# Nanobody design review: Lsr2 from Micromonosporaceae

The target is the Lsr2 protein from Micromonosporaceae; the sequence shown may be a single domain.

Target sequence: MQRIVHINAAETLGEIPIPVHVTAEDEHFAVLAVVVHAAEEWPAGPVCRNERVPHPCRLHRWGREVLRRRGLSDARVEELAARTRADLSRRGARR

Starting nanobody, numbered sequentially along the chain: QVQLVESGGGLVQAGDSLRLSCAASGRYFSIMDMGWFRQAPGKERERVASISDDGDSTDYADSVKGRFTISRDNAKRTLYLQMNTLKPEDTAVYYCAAGFGRYLDYWGQGTQVTVSS

Predicted starting complex, target first:
């Protein structure tokens, strides 16, 4: 099976290949990646909340592409992201 | 889903070294932040060390800085904890945990480390 990988020179290490057939499990983790690696607004521009690099970071981009290949519109992705943010808020802080 | 299995615990003497391993199932290892936690009898669970998904960022509890080293091998889907200069107060069940950012949803069953004086 050939994996399709969206890589440029700056993203060669740690990049996860995008599966040819996106499963429900891939969708779940893609939504988490989009939510956890969301933009945090700073005067110099948006920064990835989790990796502290310019947004969008590699994992946010991976998550969005997986969801796109799943066939989800931007509106649907934002709806899933909102539900996931609410769920994570209820679950509390990292231990 | 993601399953985590710790190994490498045991009974050792103060001053000894021990290396813990955590094997992960599934293909999502390299997108998850991971950490080692421990819990001694009668005490709260505490973070020992954490490492980012790409391995570039690590953090340690003050009590283990300079003695313990967290690392990961994404190709082998394995997290490690090298524990040097062990002390009786390091005695605990050690847990591997994984997740996204501060949301560590996946936990192993733990491996016992006992350090005798």
């Amino acid at each position: 099976m050939q994996r399709i990988v969206h890589i440029n020179a700056a993203e060669t290490l740690g990049e996860i290949p995008i599966p040819v057939h996106v499963t429900a499990e891939d969708e779940h983790f893609a939504v988490l990646a989009v939510v956890v690696h969301a933009a945090e607004e700073w005067p110099a521009g948006p920064v990835c909340r989790n990796e502290r690099v310019p947004h969008p970071c590699r994992l946010h981009r991976w998550g969005r592409e997986v969801l796109r290949r799943r066939g989800l519109s931007d509106a649907r992705v934002e709806e899933l992201a909102a539900r996931t943010r609410a769920d994570l808020s209820r679950r509390g802080a990292r231990r | 889903q993601v399953q985590l299995v710790e190994s490498g615990g045991g009974l050792v003497q103060a001053g000894d070294s021990l290396r813990l391993s955590c094997a992960a199932s599934g293909r999502y290892f390299s997108i998850m932040d991971m950490g080692w936690f421990r819990q001694a009898p009668g005490k709260e669970r505490e973070r020992v060390a954490s490492i980012s998904d790409d391995g570039d960022s690590t953090d340690y509890a003050d009590s283990v800085k300079g003695r313990f080293t967290i690392s990961r091998d994404n190709a082998k889907r394995t997290l490690y904890l090298q524990m040097n200069t062990l002390k009786p107060e390091d005695t605990a069940v050690y847990y591997c945990a994984a997740g996204f950012g501060r949301y560590l949803d996946y936990w192993g069953q733990g491996t016992q480390v006992t350090v005798s004086s």

Everything below, structures and verdicts alike, is computed by prediction, with judgments made at the binding interface; none of it is measured.

## CDR3 tip and the front of CDR2

The first variant carries G101L and Y106D, both in CDR3 of the starting nanobody. The pair is disfavored by the calculation, and the parent sequence stays as it was. Neither the old nor the new residues have a dependable predicted placement on the target, so no contact can explain the result.

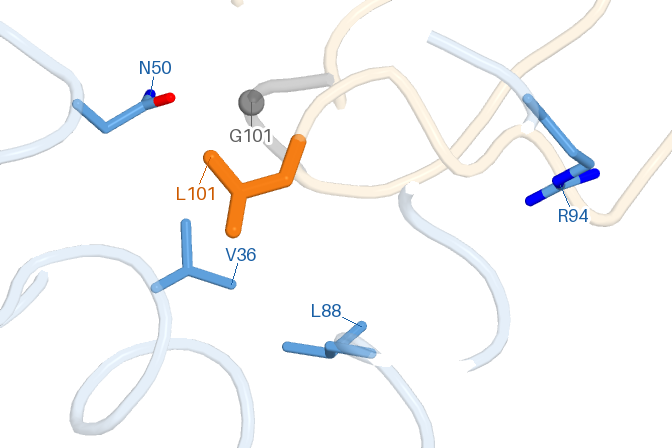
Close-up of G101L with target residues Val36, Asn50, Leu88 and Arg94; the old side chain is gray, the new one orange and the target blue. Throughout, dashed lines are the polar contacts of just the one model drawn; only those that persist from model to model count as bonds in the text.

Next come D53P in CDR2 and L104Y in CDR3. Predicted binding is greatly improved, and both edits are carried into the parent sequence. A usable placement now appears: the binder's Pro53 rests against the target's His37 and Leu59, while Tyr104 makes no lasting contact. A compact, nonpolar proline plausibly suits Leu59, but the two edits came together, so the gain cannot be assigned to either one.

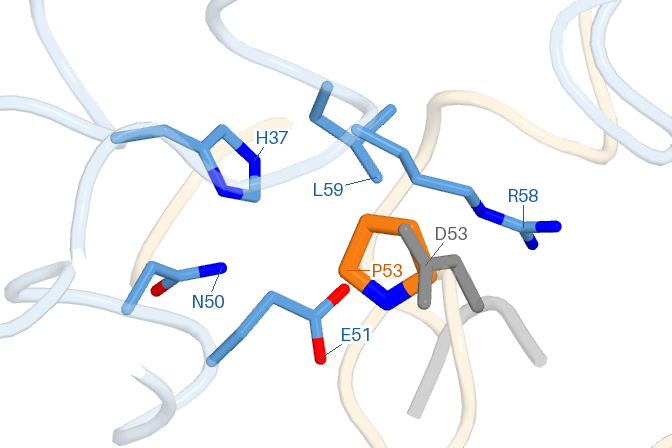
Close-up of D53P with target residues His37, Asn50, Glu51, Arg58 and Leu59.

## CDR1 beside the Glu15 to Pro17 loop

S30N in CDR1 is paired with R102S in CDR3. Predicted binding is essentially unchanged, and the parent sequence is kept. Ser30 only grazes the target's Glu15, Ile16, Pro17 and Leu59; Asn30 hydrogen-bonds to the backbone of Glu15. On the other side, Arg102 gives up light contact with Gly92 and Arg95, and the binder's Gln1 loses a backbone hydrogen bond to Glu25. These small gains and losses may simply offset each other.

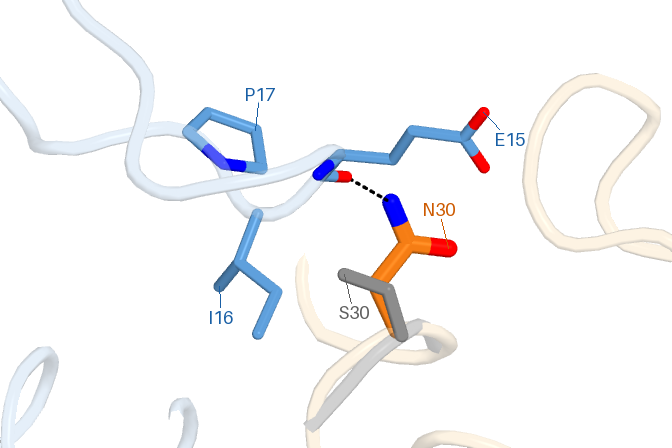
Close-up of S30N with target residues Glu15, Ile16 and Pro17.

The next variant combines I31P in CDR1 with D56S in CDR2. It is expected to be a much weaker binder, and neither edit is kept. Ile31 sits against the target's Phe29, Leu59 and Trp62, whereas Pro31 makes only slight contact with Ile16 and Leu59. Asp56 lies by Glu51 and Val53, its charge matching that of Glu51; Ser56 has no lasting contact. Binder Asp54 also loses its backbone hydrogen bond to Glu51. The likeliest cost is the lost nonpolar contact at position 31, though the pairing leaves this open.

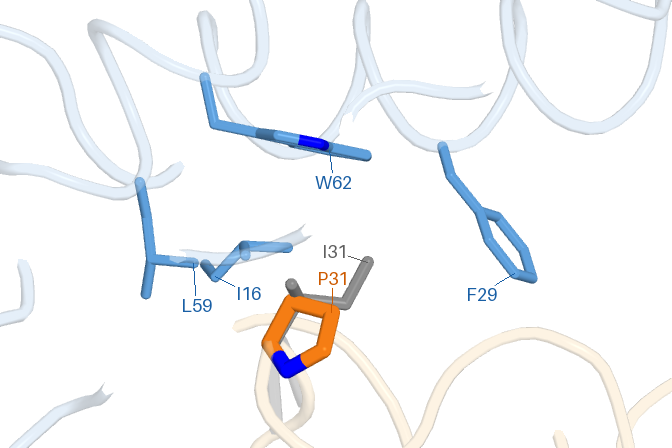
Close-up of I31P with target residues Ile16, Phe29, Leu59 and Trp62.

## CDR2 at Glu51 and Arg58, CDR3 at Leu88

D54K in CDR2 and Y103D in CDR3 are made together. The calculation strongly disfavors them, so the parent sequence stands. Asp54 forms a salt bridge with the target's Arg58, and its backbone hydrogen-bonds to Glu51; Lys54 keeps only the Glu51 contacts. Tyr103 covers Leu88, Arg91 and Gly92 and hydrogen-bonds to the backbone of Leu88; Asp103 keeps Leu88 and Arg91 without that bond. One plausible problem is lysine's positive charge near the equally positive Arg58.

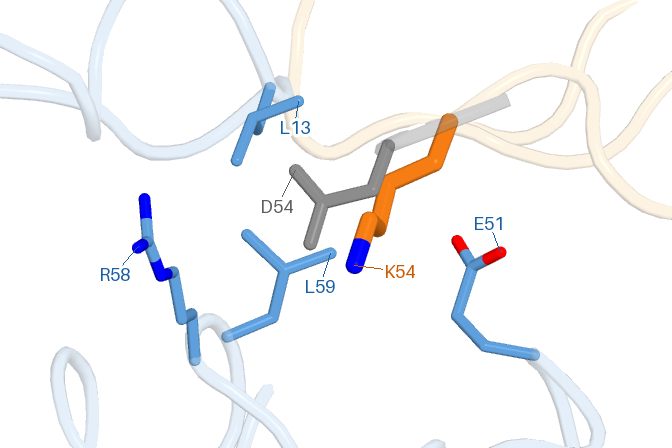
Close-up of D54K with target residues Leu13, Glu51, Arg58 and Leu59.

P53D, which restores the starting residue, is tried with F100L in CDR3. Predicted binding is greatly reduced, and the parent sequence keeps Pro53 and Phe100. Asp53 gains a salt bridge with the target's Arg58 but gives up His37 and Leu59 and brings a second negative charge near Glu51. Leu100 holds the contacts Phe100 has with Phe29 and Leu32 and adds Ala33. Elsewhere, binder Asp33 and Ser52 lose hydrogen bonds to Asn50 and Glu51. Repulsion from Glu51 may contribute, but the edits are not separated.

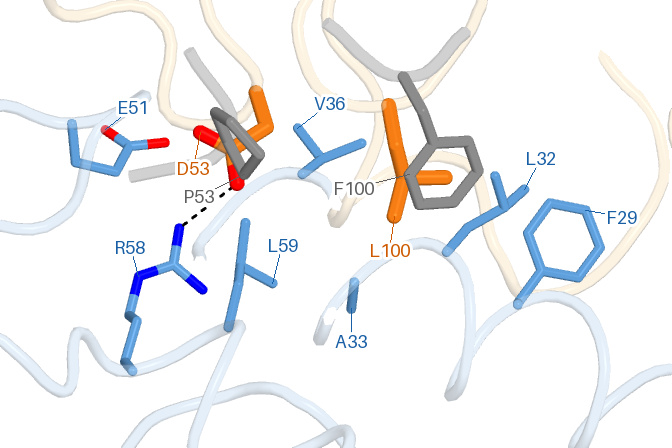
Close-up of F100L and P53D with target residues Phe29, Leu32, Ala33, Val36, Glu51, Arg58 and Leu59.

Another substitution at the same CDR2 position, P53L, comes with G101L in CDR3. This variant is expected to be a far weaker binder and is not carried forward. Pro53's contacts with the target's His37 and Leu59, and Gly101's light touch on Val36 and Asn50, give way to no dependable placement at all. Leucine is nonpolar too, so polarity alone does not account for proline's success here; the contacts offer no further explanation.

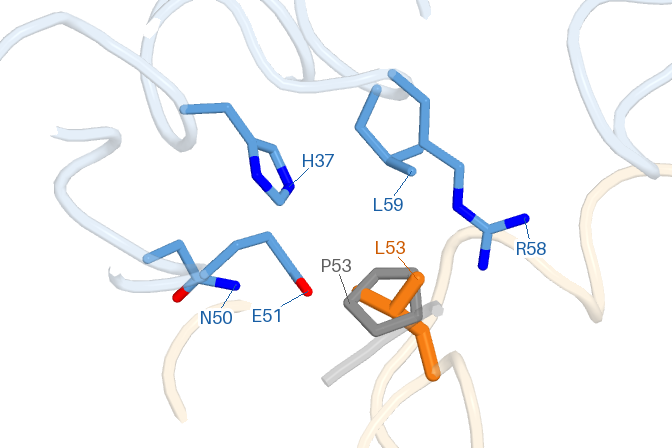
Close-up of P53L with target residues His37, Asn50, Glu51, Arg58 and Leu59.

## CDR1 along Glu25 and Asp26

Y28W in CDR1 joins S57G in CDR2. The result is disfavored by the calculation, and the parent sequence remains. Tyr28 lies against the target's Glu25, Asp26 and Phe29 and hydrogen-bonds to Asp26. Trp28 keeps those neighbors and adds Trp62, but its hydrogen bond goes to Glu25 instead. Gly57 has a weaker hold on Glu51 than Ser57. More aromatic contact evidently does not help here; the lost hydrogen bond to Asp26 is one possible reason.

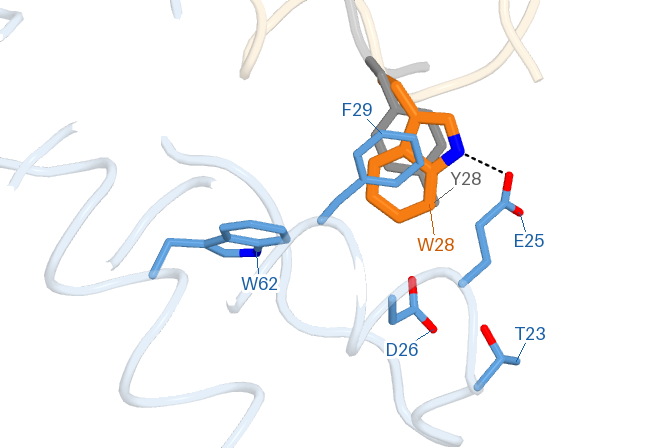
Close-up of Y28W with target residues Thr23, Glu25, Asp26, Phe29 and Trp62.

R27S in CDR1 is combined with S57D in CDR2. Predicted binding is reduced, and both edits are dropped. Arg27 forms a salt bridge with the target's Asp26; Ser27 makes no lasting contact. At position 57, aspartate leaves Glu51 and settles on Arg52, a contact between opposite charges that does not rescue the variant. Loss of the positive charge facing Asp26 is a reasonable, though not isolated, explanation.

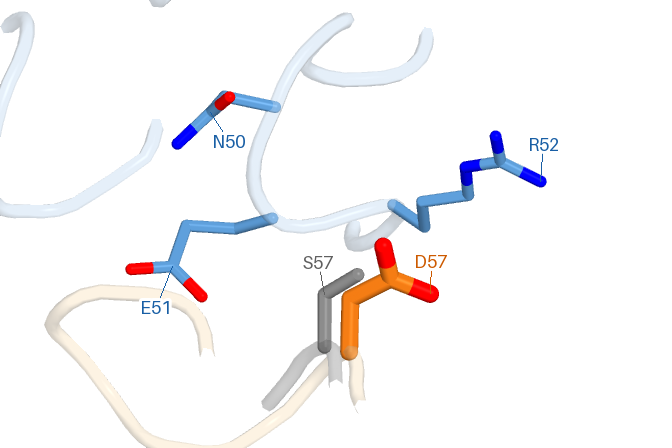
Close-up of S57D with target residues Asn50, Glu51 and Arg52.

## The CDR2 turn over Glu51

Two neighbors in CDR2 change together: G55S and D56G. The variant is favored by the calculation, and both edits enter the parent sequence. Position 55 touches the target's Glu51 only lightly before and after. Asp56 sits by Glu51 and Val53 with a charge like that of Glu51, whereas Gly56 offers a backbone hydrogen bond to Glu51. Binder Asp54 also gains contact with Leu59. Removing a negative charge beside Glu51 probably helps, although G55S may share in the gain.

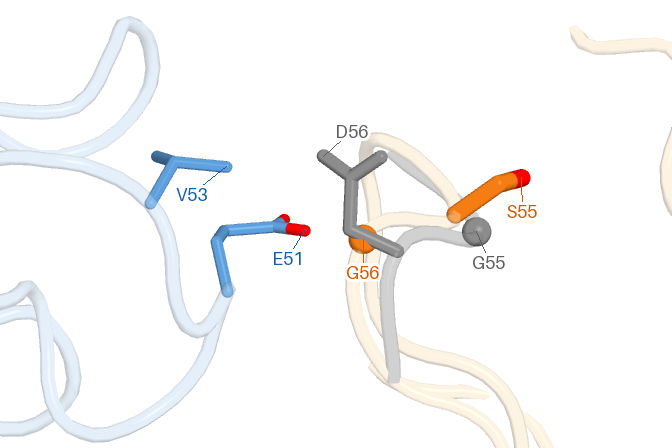
Close-up of D56G and G55S with target residues Glu51 and Val53.

## CDR3 aromatics on the helices

F100V and Y103L replace two CDR3 aromatics at once. Predicted binding is reduced, leaving the parent sequence unchanged. Val100 still rests on the target's Phe29 and Leu32 and adds Val36. Leu103 still covers Leu88 and Arg91 but loses Gly92 and the hydrogen bond to the backbone of Leu88. Since most contacts survive, the explanation is tentative: losing the aromatic ring near Phe29 may matter.

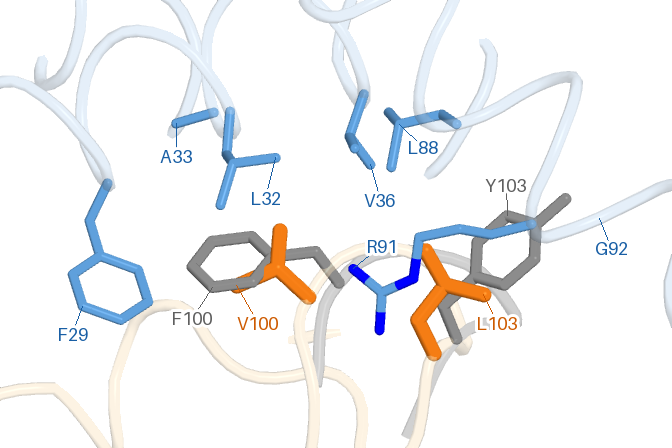
Close-up of Y103L and F100V with target residues Phe29, Leu32, Ala33, Val36, Leu88, Arg91 and Gly92.

P53S in CDR2 is made alongside Y103H in CDR3. Together they are expected to give a weaker binder, and neither is kept. Ser53 gains a backbone hydrogen bond to the target's Glu51 and stays on Leu59, but loses His37. His103 preserves the hydrogen bond to the backbone of Leu88 and the contacts with Leu88 and Arg91. With position 103 changing so little in contact, the smaller nonpolar surface at position 53 is a plausible cause, not a proven one.

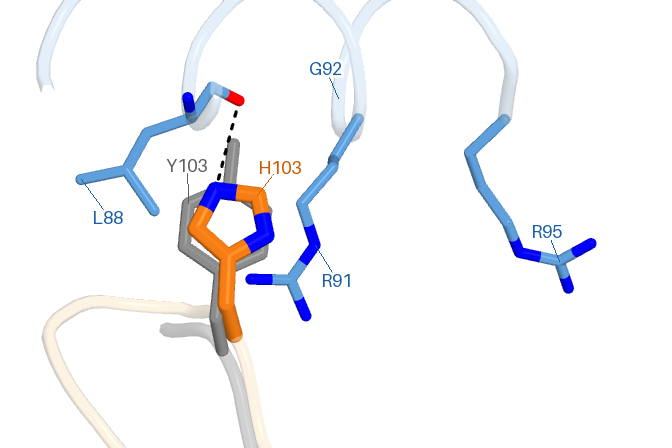
Close-up of Y103H with target residues Leu88, Arg91, Gly92 and Arg95.

## CDR1 and CDR2 around Leu59

S30Q in CDR1 is paired with D54G in CDR2. Predicted binding is about the same, so the parent sequence is retained. Position 30 still only grazes the target, at Leu59. Gly54 keeps its backbone hydrogen bond to Glu51 but loses Asp54's salt bridge with Arg58 and its contact with Leu59. Meanwhile, binder Ser55 gains hydrogen bonds to Glu51 through both its backbone and its side chain, which may compensate.

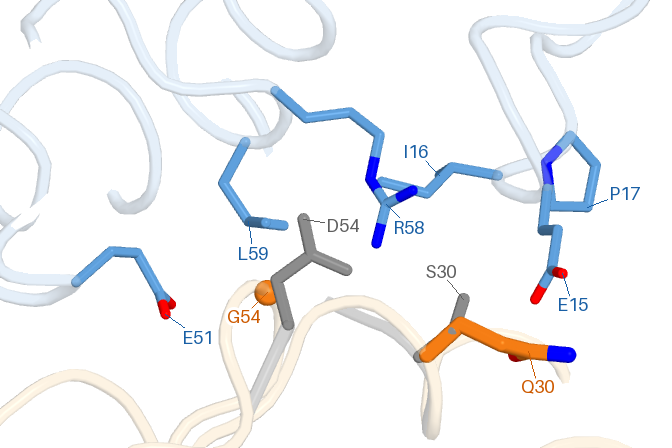
Close-up of D54G and S30Q with target residues Glu15, Ile16, Pro17, Glu51, Arg58 and Leu59.

Two CDR1 edits follow, Y28N and I31V. Predicted binding is improved, and both become part of the parent sequence. Tyr28 contacts the target's Glu25, Asp26 and Phe29, with hydrogen bonds to both acids; the smaller Asn28 keeps a hydrogen bond to Asp26 and contact with Phe29. Val31 retains Ile16, Leu59 and Trp62 but leaves Phe29. Binder Arg27 now also reaches Pro19. The contacts are mostly fewer, so they do not explain the gain; the essential chemistry, polar at 28 and nonpolar at 31, is at least preserved.

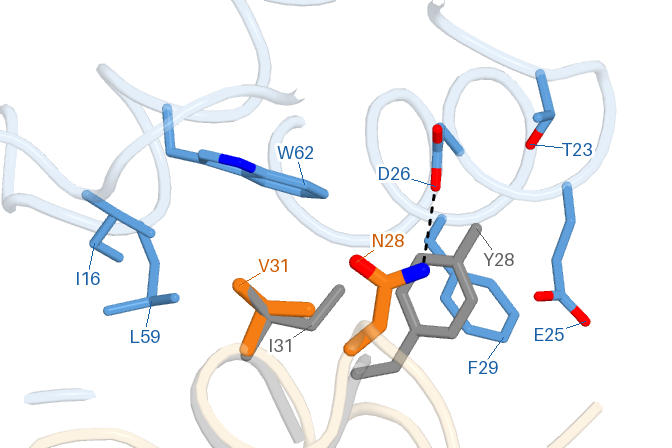
Close-up of Y28N and I31V with target residues Ile16, Thr23, Glu25, Asp26, Phe29, Leu59 and Trp62.

## The CDR2 rim and Arg91

S57K in CDR2 accompanies Y103M in CDR3. The calculation sees no real difference, and the parent sequence stays. Ser57 lightly touches the target's Asn50, Glu51 and Arg52; Lys57 rests on Arg52 despite their like charges. Met103 keeps Arg91 but loses Leu88 and the hydrogen bond to its backbone. The tyrosine contacts therefore seem replaceable, unless the lysine is masking a cost.

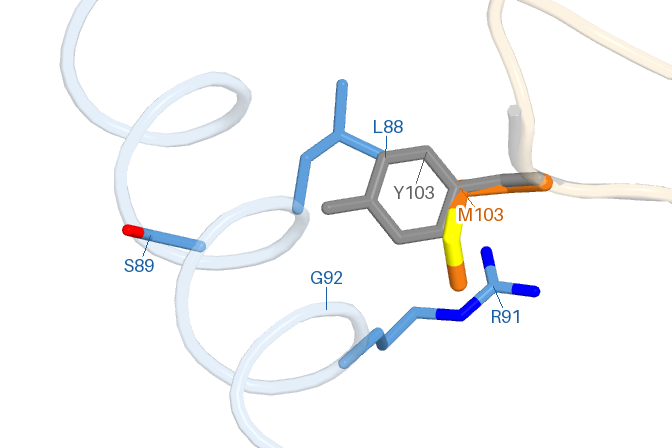
Close-up of Y103M with target residues Leu88, Ser89, Arg91 and Gly92.

## Acid placement in CDR2

S52D and D54N shift a negative charge within CDR2. The variant is strongly disfavored by the calculation, and neither edit survives. Ser52 hydrogen-bonds to the target's Glu51, whereas Asp52 sets a like charge beside it. Asn54 still hydrogen-bonds to Arg58 but loses the salt bridge and Ala10. Binder Pro53 also trades His37 for Glu51. Repulsion between Asp52 and Glu51 is a likely contributor.

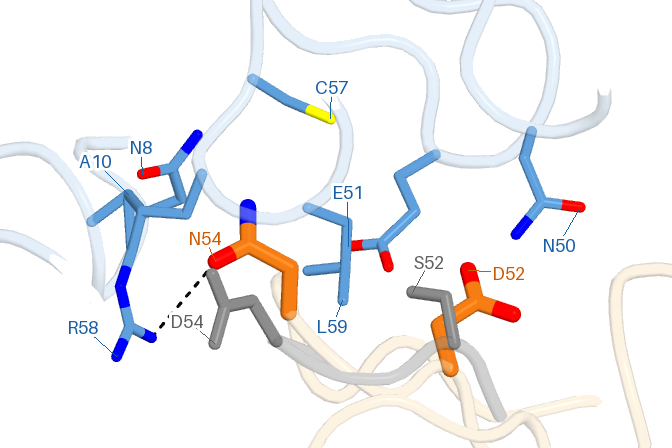
Close-up of D54N and S52D with target residues Asn8, Ala10, Asn50, Glu51, Cys57, Arg58 and Leu59.

S55R in CDR2 is tested with F100M in CDR3. This pair is expected to be a weaker binder, so the parent sequence is unchanged. Arg55, like Ser55, barely meets the target's Glu51. Met100 keeps Phe29 and Leu32 and adds Ala33. The contacts do not explain the drop; as with the other replacements of Phe100, a lost aromatic ring is a possible reason.

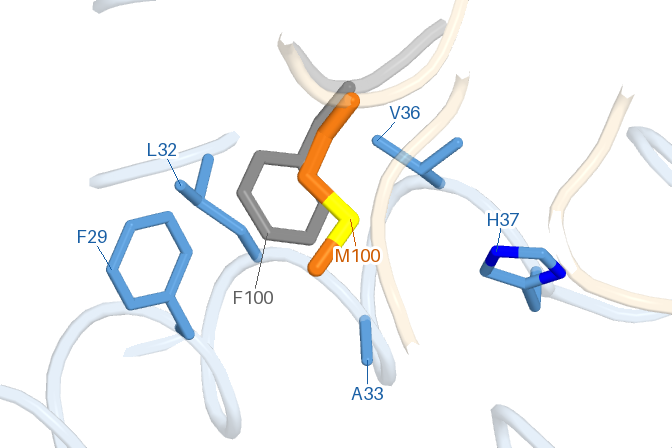
Close-up of F100M with target residues Phe29, Leu32, Ala33, Val36 and His37.

P53N and D54V alter adjacent CDR2 positions. Predicted binding falls sharply, and both edits are set aside. Asn53 hydrogen-bonds to the target's Arg58 through backbone and side chain but abandons His37 and Leu59. Val54 touches Glu51, Cys57 and Leu59 without Asp54's salt bridge to Arg58. The whole placement shifts, and binder Asp33 trades its hydrogen bond to Asn50 for a position near Glu51, a like charge. Losing proline's nonpolar contacts may start the trouble, but the shift blurs cause and effect.

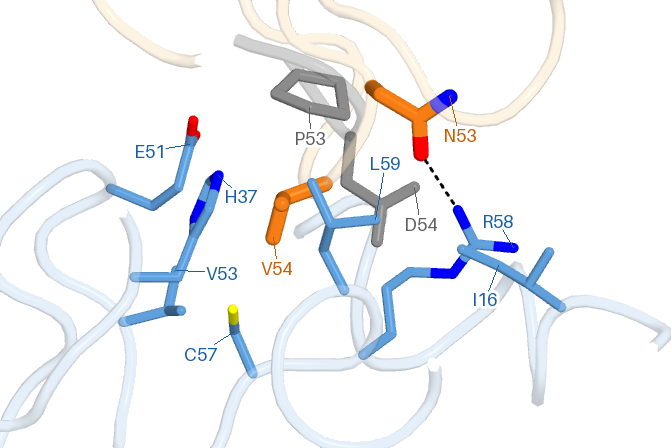
Close-up of D54V and P53N with target residues Ile16, His37, Glu51, Val53, Cys57, Arg58 and Leu59.

## CDR1 at Asp26, CDR2 at Arg58

R27L in CDR1 is joined by D54Y in CDR2. The calculation disfavors this variant by a wide margin, and the parent sequence is kept. Leu27 loses both the salt bridge with the target's Asp26 and the contact with Pro19, and binder Asn28 loses its hydrogen bond to Asp26. Tyr54 rests on Glu51, Val53, Arg58 and Leu59 but cannot form a salt bridge with Arg58. Loss of charge pairing is the simplest inference, with the two sites' shares unknown.

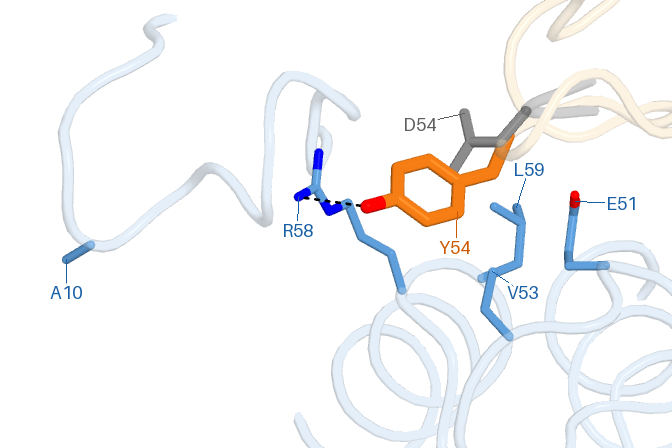
Close-up of D54Y with target residues Ala10, Glu51, Val53, Arg58 and Leu59.

## The complete interface

The overall best design carries D53P, L104Y, G55S, D56G, Y28N and I31V. It is predicted to be a far stronger binder than the starting nanobody, with a confidently modelled interface.

Final nanobody: QVQLVESGGGLVQAGDSLRLSCAASGRNFSVMDMGWFRQAPGKERERVASISPDSGSTDYADSVKGRFTISRDNAKRTLYLQMNTLKPEDTAVYYCAAGFGRYYDYWGQGTQVTVSS

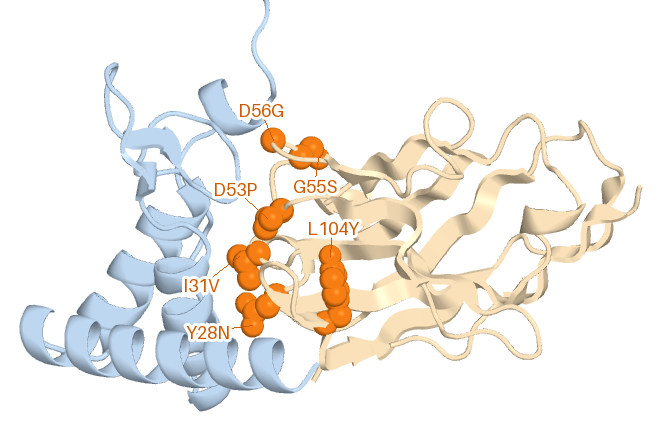
The whole final complex, with the target pale blue, the binder pale orange and the side chains that differ from the start shown as orange spheres.

## What this target wants from a binder

In CDR1, the predictions favor a positive residue at 27 to pair with the target's Asp26; both neutral replacements accompany losses. Position 28 does well with a modest polar side chain that keeps a hydrogen bond to Asp26, and larger aromatic surface is no advantage. Position 31 favors a branched nonpolar residue against Ile16, Leu59 and Trp62, and proline is best avoided. Position 30 tolerates polar changes.

In CDR2, Pro53 is the clearest preference: leucine, aspartate, serine and asparagine all appear in weaker predicted variants, though never alone. Asp54 suits Arg58, but glycine is tolerated in one pairing, so the salt bridge is helpful rather than proven essential. Around Glu51, the predictions favor small neutral residues at 52, 55 and 56, and extra acids there are a risk. Position 57 is more permissive: lysine is neutral in its pairing, while glycine and aspartate appear in weaker variants.

In CDR3, Phe100 is preferred over leucine, valine and methionine against Phe29 and Leu32, even though those residues keep similar contacts. Tyr103 suits Leu88 and Arg91, yet methionine may serve as well. Gly101 is best left small, since leucine there accompanies both a loss and an undependable placement each time. Asp105, untested, pairs with Arg91 in the final model and is sensible to keep.

Because every variant changes two positions, these are leanings from paired edits, and single changes would be the way to separate them.